# Designing a minibinder against a bacterial kinase

The target is a bacterial kinase: MLYIFSGLPATGKSTLSSMLARELRAVYLRVDVVEQAMRDAGAKVDGPEGYIVCYALASQNLRLGLNVIADTVNPIPITREAWRNAAESVKAPFVEIEVVCSDQNEHRQRVETRAVDIPGLVFPAWEQVIHREYDAWDRDRIVIDTAHQTAADSFEQLCQQLEGVRGQIS

The starting binder is: MEEGMSPEELRKYKRKEKRKLVEEYFEKIKRIKEAGDDDDDDEERNEKIRKLLLEMMFRYIKIQV

Computed backbone of the complex, before any changes:
């Protein structure tokens, strides 16, 4: 199954996606990691290159019968359809998960105090996060609001909602 | 006379162009999905859709900048 995580920077998306990847022993595809590795290799990354690499890797690993976690901002209908297509093209199931932080003050504090977990990555400033293109969702998805709760609480809620989805696919 | 636009007018123009692009490509993708019924041509259909999505992403980025 492809687990497609979406959300603005610092919403807790990468925390939840990495926790799920560990629990499932899944292939973990993080677009920011791919893009930083490309920059470290001397490539310019000013387009969809990181997403394109991750779509190909997702399809290949799904073809092998492995679970795949996609950790991306996923801001626009194009990127969202391309993630669904990566699974559909190999007849694999997918689930879409949006991670939000509904408390703007808490979200800002996370942006401004976030530690670097990708060597060489420059995190965006708060103004860049709130003005980032992120289209409203026009379809059903799992929504996890990380405001006012621990990562463990958010992960428990995610697992409960995933139980319903995985039971329907089986 | 795109150079004569205010920052707000330019943002509105770019949003409109992005919307047109997305609608054009999703209509093409929808037609490909509707033409395919089952397992026949699935791999060819999926490759067509993948190529359209890549084209759309590259064109979308050009409008963004």
């Amino acid at each position: 199954m492809l687990y497609i995580f979406s959300g603005l920077p610092a919403t807790g998306k990468s925390t939840l996606s990495s926790m799920l990847a560990r629990e499932l022993r899944a292939v973990y595809l993080r677009v920011d990691v791919v893009e930083q590795a490309m920059r470290d290799a001397g490539a310019k990354v000013d387009g969809p290159e990181g997403y394109i690499v991750c779509y190909a890797l997702a399809s290949q690993n799904l073809r092998l019968g492995l679970n795949v976690i996609a950790d991306t901002v996923n801001p626009i209908p194009i990127t969202r359809e391309a993630w669904r297509n990566a699974a559909e093209s190999v007849k694999a199931p997918f689930v879409e998960i949006e991670v939000v932080c509904s408390d703007q003050n808490e979200h800002r504090q996370r942006v401004e105090t976030r530690a670097v977990d990708i060597p060489g990555l420059v995190f965006p400033a708060w103004e860049q996060v709130i003005h980032r293109e992120y289209d409203a969702w026009d379809r059903d998805r799992i929504v996890i609001d990380t405001a006012h709760q621990t990562a463990a609480d958010s992960f428990e809620q995610l697992c409960q909602q995933l139980e319903g989805v995985r039971g329907q696919i089986s | 006379m795109e150079e004569g636009m205010s920052p707000e007018e330019l943002r509105k123009y770019k949003r409109k162009e992005k919307r047109k692009l997305v609608e054009e490509y999703f209509e093409k993708i929808k037609r490909i999905k509707e033409a395919g019924d089952d397992d026949d041509d699935d791999e060819e259909r999926n490759e067509k859709i993948r190529k359209l999505l890549l084209e759309m992403m590259f064109r979308y980025i050009k409008i963004q900048v």

All structures and effects described here come from computational prediction, not from measurement.

## The hydrophobic patch and its borders

What does D39V/F58L do to the starting binder? This mutant is predicted to be damaging. Both mutations lie in helix 2, where position 39 makes no lasting target contact with either side chain. F58 rests on the target's P48 and I52, while the smaller leucine reaches only P48. Poorer coverage of this nonpolar patch may explain the loss, and the starting design remains the current lead.

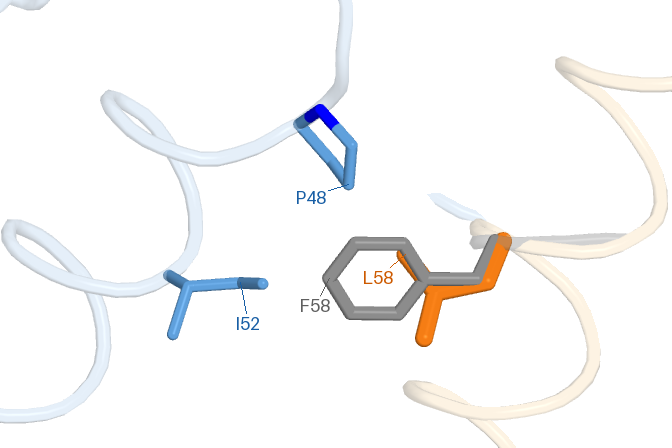
F58L is shown beside target P48 and I52, with the old side chain gray, the new one orange and the target's residues blue. These views use one predicted model apiece and draw its polar contacts as dashes; the text goes by what most predictions agree on, which may be fewer bonds.

How does V22T/L54I fare? It is computed to be favorable and becomes the current lead. In helix 1, V22 lay against target I78, whereas threonine only grazes P77. In helix 2, isoleucine keeps leucine's contact with target I52. Its different branching may fit better, but the contacts do not single out either mutation.

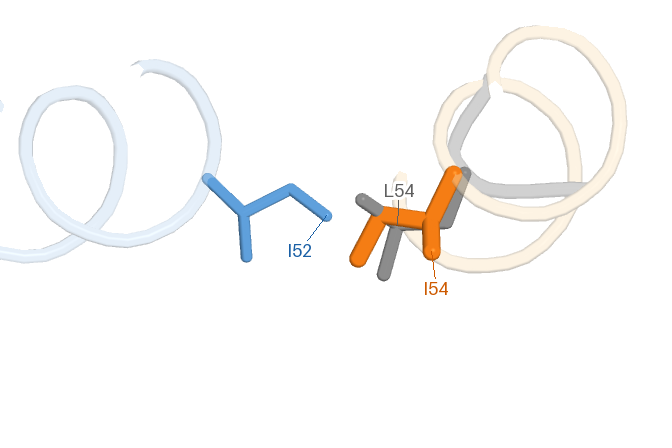
L54I is shown with target I52.

What follows from F26Y/L53I? The pair is predicted to be deleterious and is dropped. F26, in helix 1, covered target P77 and E81, but tyrosine finds no stable partner. I53, in helix 2, retains target A82 and N85 and loses E81. Binder Y25 gains contacts with I78 and E81, apparently too little to offset losing K33's salt bridge to E81 and Y60's contacts with E133.

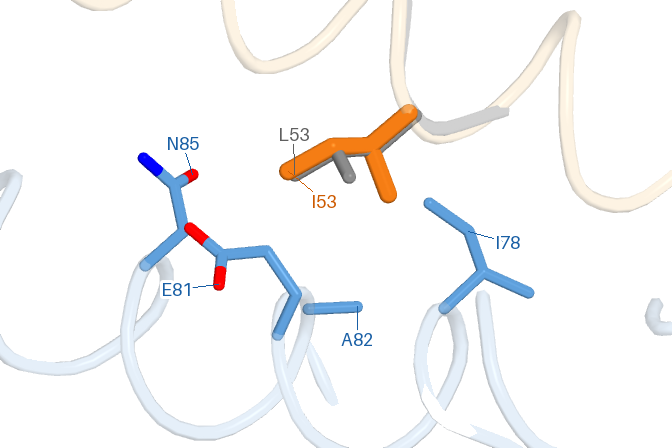
L53I is shown with target I78, E81, A82 and N85.

Does F26R/Y60H change the picture? It is predicted to be tolerated, and the current lead stays. Arginine trades F26's packing for a salt bridge to target D138. In helix 2, histidine reproduces tyrosine's contacts with target I76, I78 and E133, including the hydrogen bond to E133. Binder K33 loses its salt bridge while L21 and Y25 engage the target's P77–I78 stretch, so gains and losses may cancel.

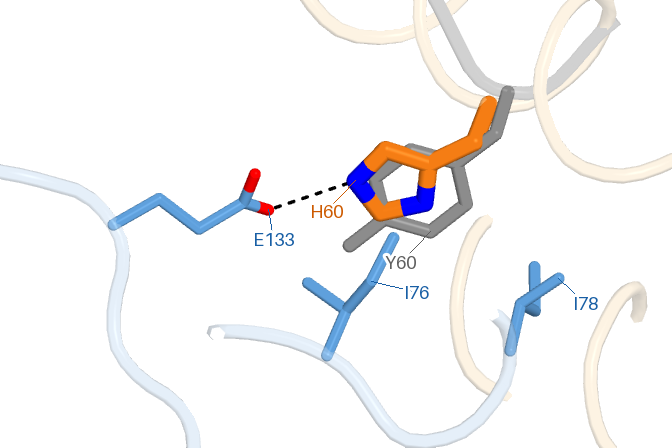
Y60H is shown with target I76, I78 and E133.

## Along the target helix from E81 to S89

What is the effect of N46S/F58E? It is computed to be unfavorable and is set aside. In helix 2, the shorter S46 still touches target S89 but lacks asparagine's hydrogen bond to its backbone. E58 places a charge by the nonpolar P48 and gives up I52. Either could hurt, even though binder F26 gains a contact with target I78.

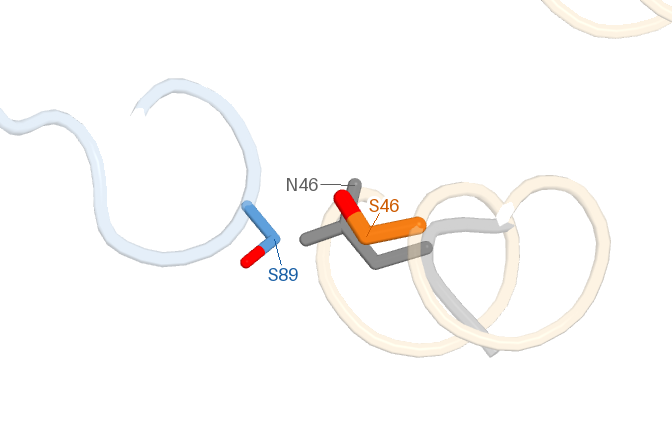
N46S is shown with target S89.

And N46F/Q64H? This mutant is predicted to be advantageous and takes over as the current lead. F46 spreads across target E88 and S89, and its backbone hydrogen-bonds to N85, which binder I49 now touches too. The broader packing plausibly outweighs the loss of N46's hydrogen bond and of the salt bridge from binder D42 to target K91. At the end of helix 2, H64 gives up glutamine's hydrogen bond to target E133, and its own contribution is unclear.

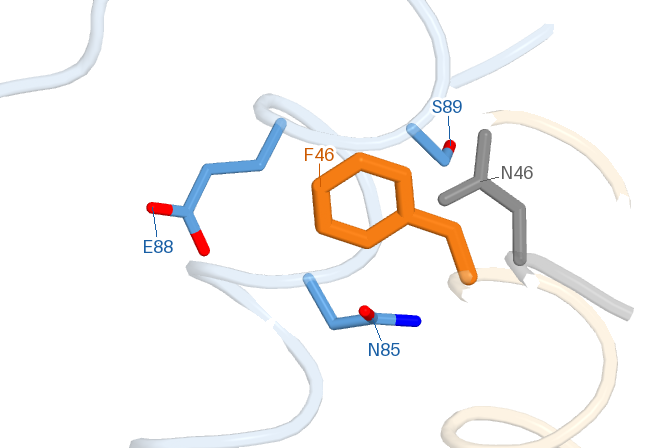
N46F is shown with target N85, E88 and S89.

What happens with I49A/Y60R? It is predicted to be severely damaging and is discarded. No reliable bound arrangement emerges, so only the old contacts can guide us. Alanine shortens the side chain that touched target N85. Arginine could pair with target E133, but may be a poor substitute for a ring lying on I76 and I78.

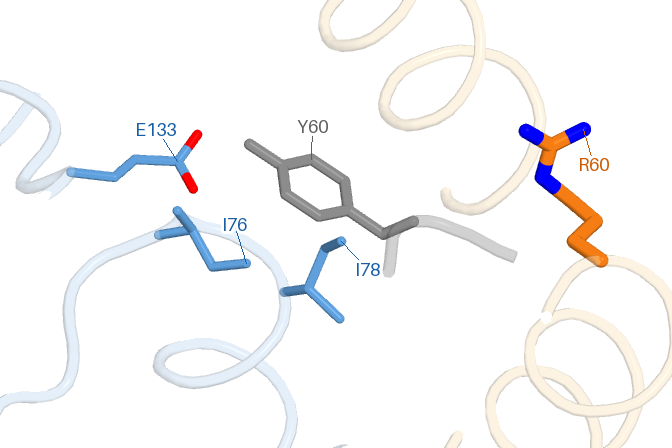
Y60R is overlaid on the earlier design's pose, with target I76, I78 and E133.

Where does I49T/M56A leave the design? The pair is predicted to be beneficial and is carried forward as the current lead. Both helix 2 side chains shrink yet keep their partners, T49 on target N85 and A56 on I78. Binder L53 leaves N85, but K18 gains packing against target E133, T22 against P77 and M57 against T79. Less bulk may let the binder settle closer.

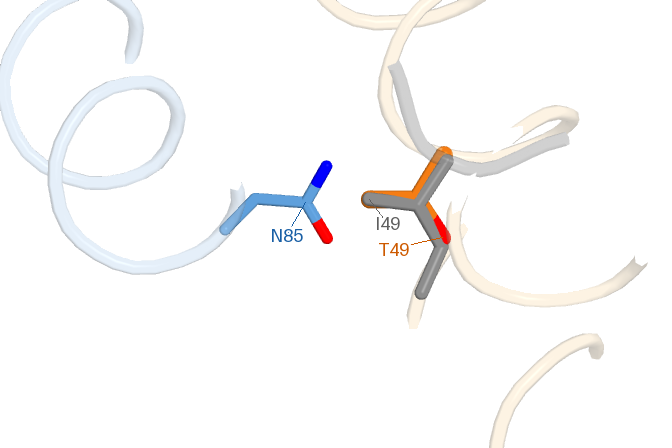
I49T is shown with target N85.

## The binder's loop and neighboring helices

What comes of D38S/E43D? It is computed to be strongly unfavorable and is not kept. Neither D38, in the loop, nor E43, in helix 2, had a persistent target contact, yet the mutant cannot be placed with confidence. The contacts offer no explanation, though an effect on the binder's own fold is possible.

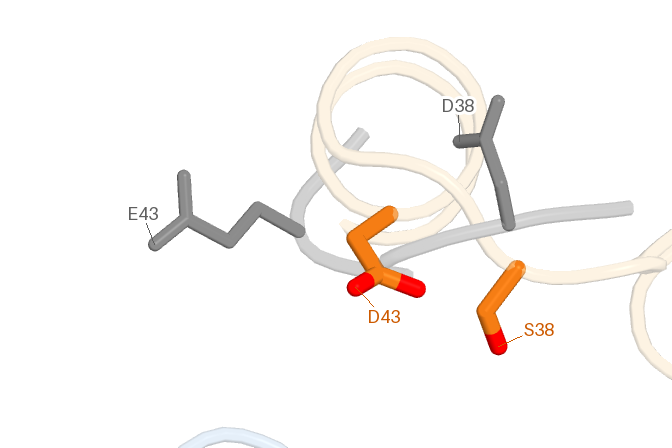
E43D and D38S are overlaid on the earlier design's pose, with no target residue near enough to draw.

How does K28M/K33R compare? It is predicted to be highly deleterious, and the current lead stands. The binding mode becomes uncertain. In helix 1, K28 had no regular target partner, while K33 formed a salt bridge with target E81. Arginine preserves that positive charge, so the contacts suggest no obvious cause.

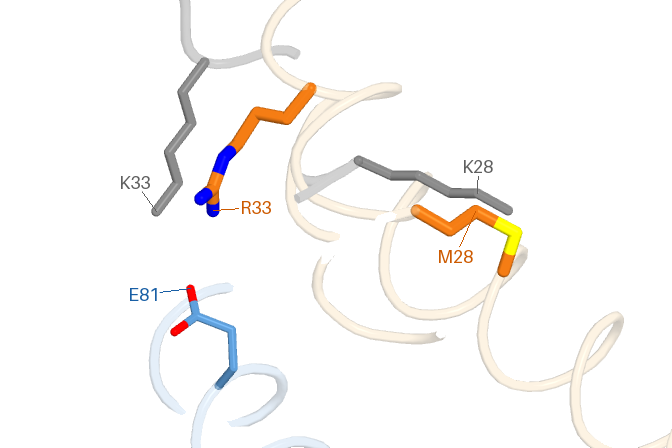
K33R and K28M are overlaid on the earlier design's pose, with target E81.

## The central contacts and the rim

What does M57K/Y60K bring? This mutant is predicted to be very damaging and is rejected. It yields no dependable model of the complex. M57, in helix 2, nestled among target P48, Y55, I78 and T79, while Y60 covered I76 and I78. Burying two charged lysines against this largely nonpolar surface would probably be costly.

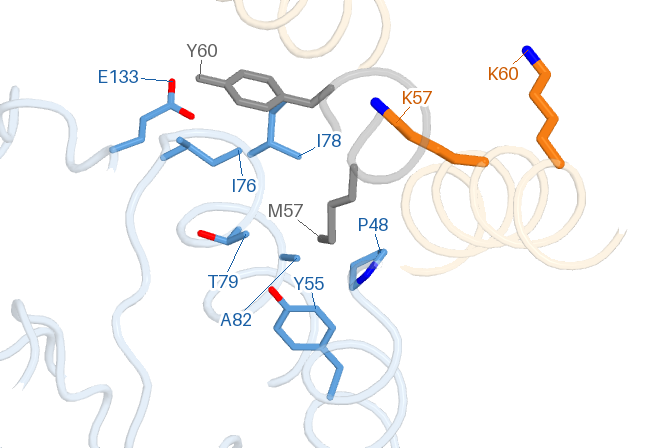
M57K and Y60K are overlaid on the earlier design's pose, with target P48, Y55, I76, I78, T79, A82 and E133.

Does F46H/I61V make a difference? It is predicted to be neutral and is not adopted. H46 keeps the backbone hydrogen bond to target N85 and the packing on E88 and S89, suggesting that a more polar ring can serve here. Further along helix 2, V61 retains target G47 but loses P48, at little apparent cost.

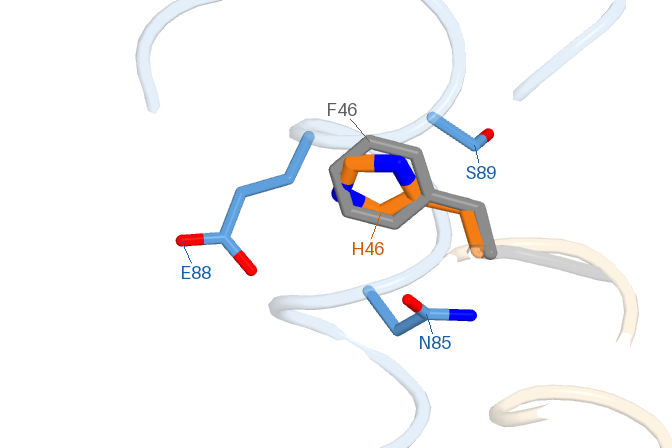
F46H is shown with target N85, E88 and S89.

What about K33R/A56V? The pair is predicted to be tolerated, leaving the current lead in place. R33 maintains the salt bridge to target E81, and V56 still meets I78. The packing gained earlier by binder K18, T22 and M57 disappears, so it may matter less than it seemed. Since arginine is accepted here, suspicion in K28M/K33R shifts toward K28M or the combination.

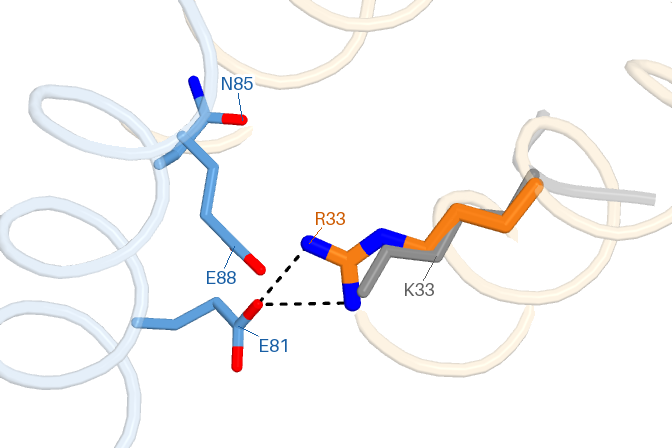
K33R is shown with target E81, N85 and E88.

How does the binder respond to T22F/F58A? The mutant is computed to be markedly unfavorable and is dropped. F22 extends across target I76, P77 and I78, but A58 abandons P48 and I52. Binder K18 and Y25 gain partners, while K18's packing on target E133, F46's bond to N85 and L53's contact with E81 are lost. Every replacement of F58 has lost I52 and fared worse, which suggests that its ring matters, although none was tested alone.

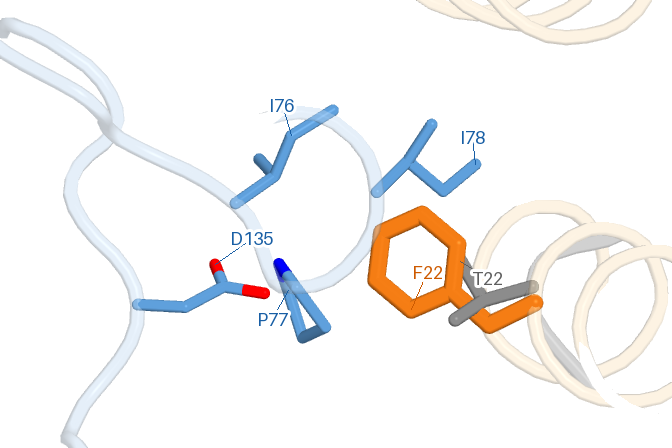
T22F is shown with target I76, P77, I78 and D135.

## Around the target's I78 and E133

What results from R50K/Y60W? It is predicted to be strongly deleterious and is not retained. Position 50, in helix 2, only brushes target N85 with either side chain. W60 still touches target I76 and E133 but loses I78 and the hydrogen bond, and binder K18 stops packing against E133. The larger ring seems unable to do both the nonpolar and polar jobs of tyrosine.

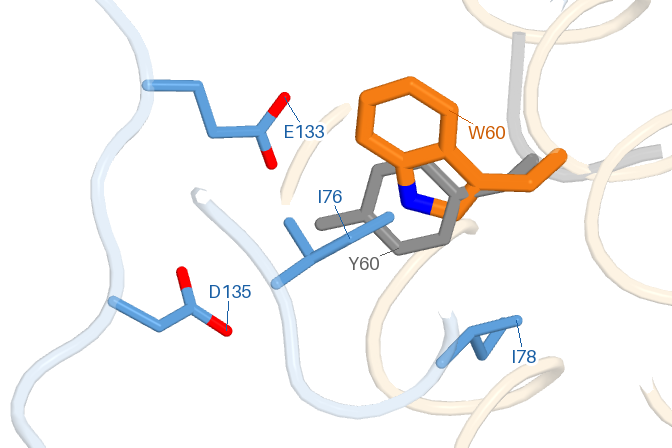
Y60W is shown with target I76, I78, E133 and D135.

How does K18H/L53I turn out? It is computed to be highly unfavorable, so the current lead is unchanged. In helix 1, the mostly uncharged histidine replaces lysine's salt bridge to target E133 with a hydrogen bond. I53 keeps target I78, E81 and A82, but binder Y60 loses E133 and M57 loses I78, despite new contacts from R11 to target H131 and M57 to Y51. Y60 also lost E133 in F26Y/L53I, hinting that isoleucine at 53 shifts helix 2.

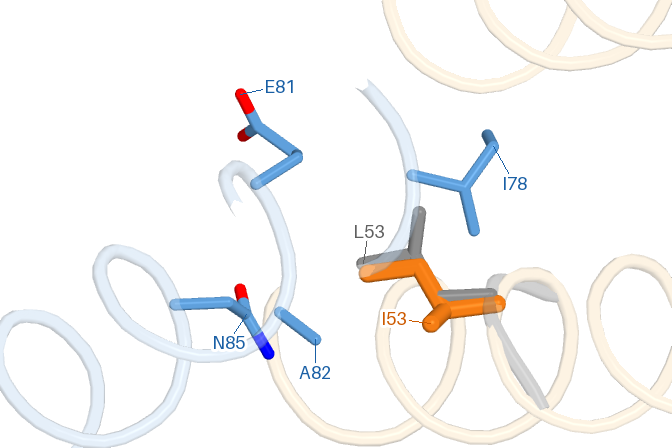
L53I is shown with target I78, E81, A82 and N85.

What does F46M/Y60F do? This mutant is predicted to be severely damaging and is set aside. Its position on the target is uncertain. Methionine removes the flat ring that lay on target E88 and S89, and phenylalanine lacks the hydroxyl needed for Y60's hydrogen bond to E133. Either loss could be responsible.

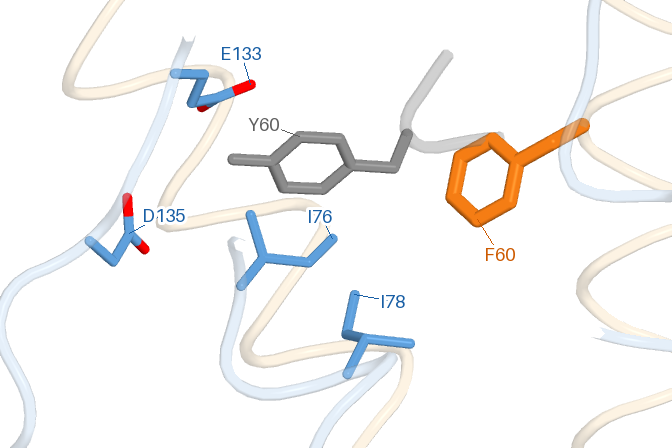
Y60F is overlaid on the earlier design's pose, with target I76, I78, E133 and D135.

## The patches at E88 and E133

What is the outcome of R31E/F46H? It is predicted to be neutral, and the current lead is kept. Position 31, in helix 1, has no sustained target contact before or after the charge reversal. H46 again preserves phenylalanine's contacts with target N85, E88 and S89, supporting the idea that either ring fits.

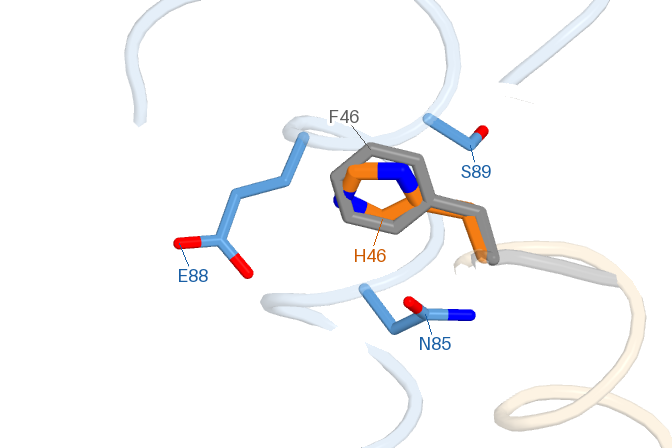
F46H is shown with target N85, E88 and S89.

And how does F46H/Y60H fare? It is computed to be strongly unfavorable and is discarded, with no trustworthy bound structure. F46H was tolerated in two other pairs on this same lead, which points toward Y60H or the combination. Yet H60 kept its contacts with target I76, I78 and E133 in an earlier background, alongside F26R. Tolerance of histidine at 60 therefore appears to depend on the surrounding sequence.

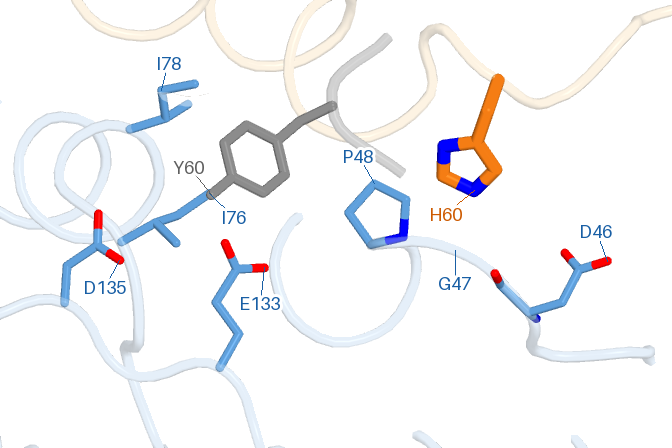
Y60H is overlaid on the earlier design's pose, with target D46, G47, P48, I76, I78, E133 and D135.

## What this target wants from a binder

The best design carries V22T/L54I, N46F/Q64H and I49T/M56A, and is predicted to be far better than the start, with a confidently modelled interface: MEEGMSPEELRKYKRKEKRKLTEEYFEKIKRIKEAGDDDDDDEERFEKTRKLLIEAMFRYIKIHV

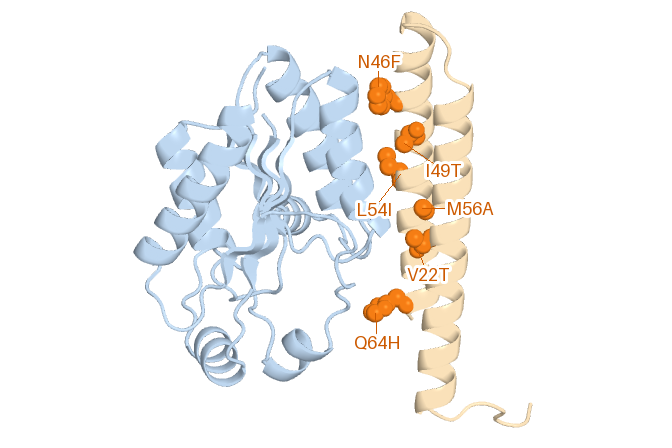
The whole final complex is shown with the target pale blue, the binder pale orange and side chains that differ from the start as orange spheres.

The predictions favor a nonpolar center, though paired mutations make each assignment an inference. Binder I54 and F58 cover target I52, with F58 also on P48, while M57 sits among P48, Y55, I78 and T79. Binder F26 and L53 pack around target I78 and E81. Tyrosine is the most dependable choice at binder position 60, combining a ring on I76 and I78 with a hydrogen bond to E133.

At the edges, the predictions favor positive side chains facing the target's glutamates: lysine at binder position 18 for E133, and lysine or arginine at 33 for E81. Position 46 suits phenylalanine or histidine over target E88 and S89. Modest side chains suffice at 22, 49 and 56.

The predictions argue against shrinking F58, putting charges at 57, 58 or 60, giving position 60 a ring that loses its bond to E133, or placing isoleucine at 53. Even residues away from the target call for care, as D38S/E43D shows.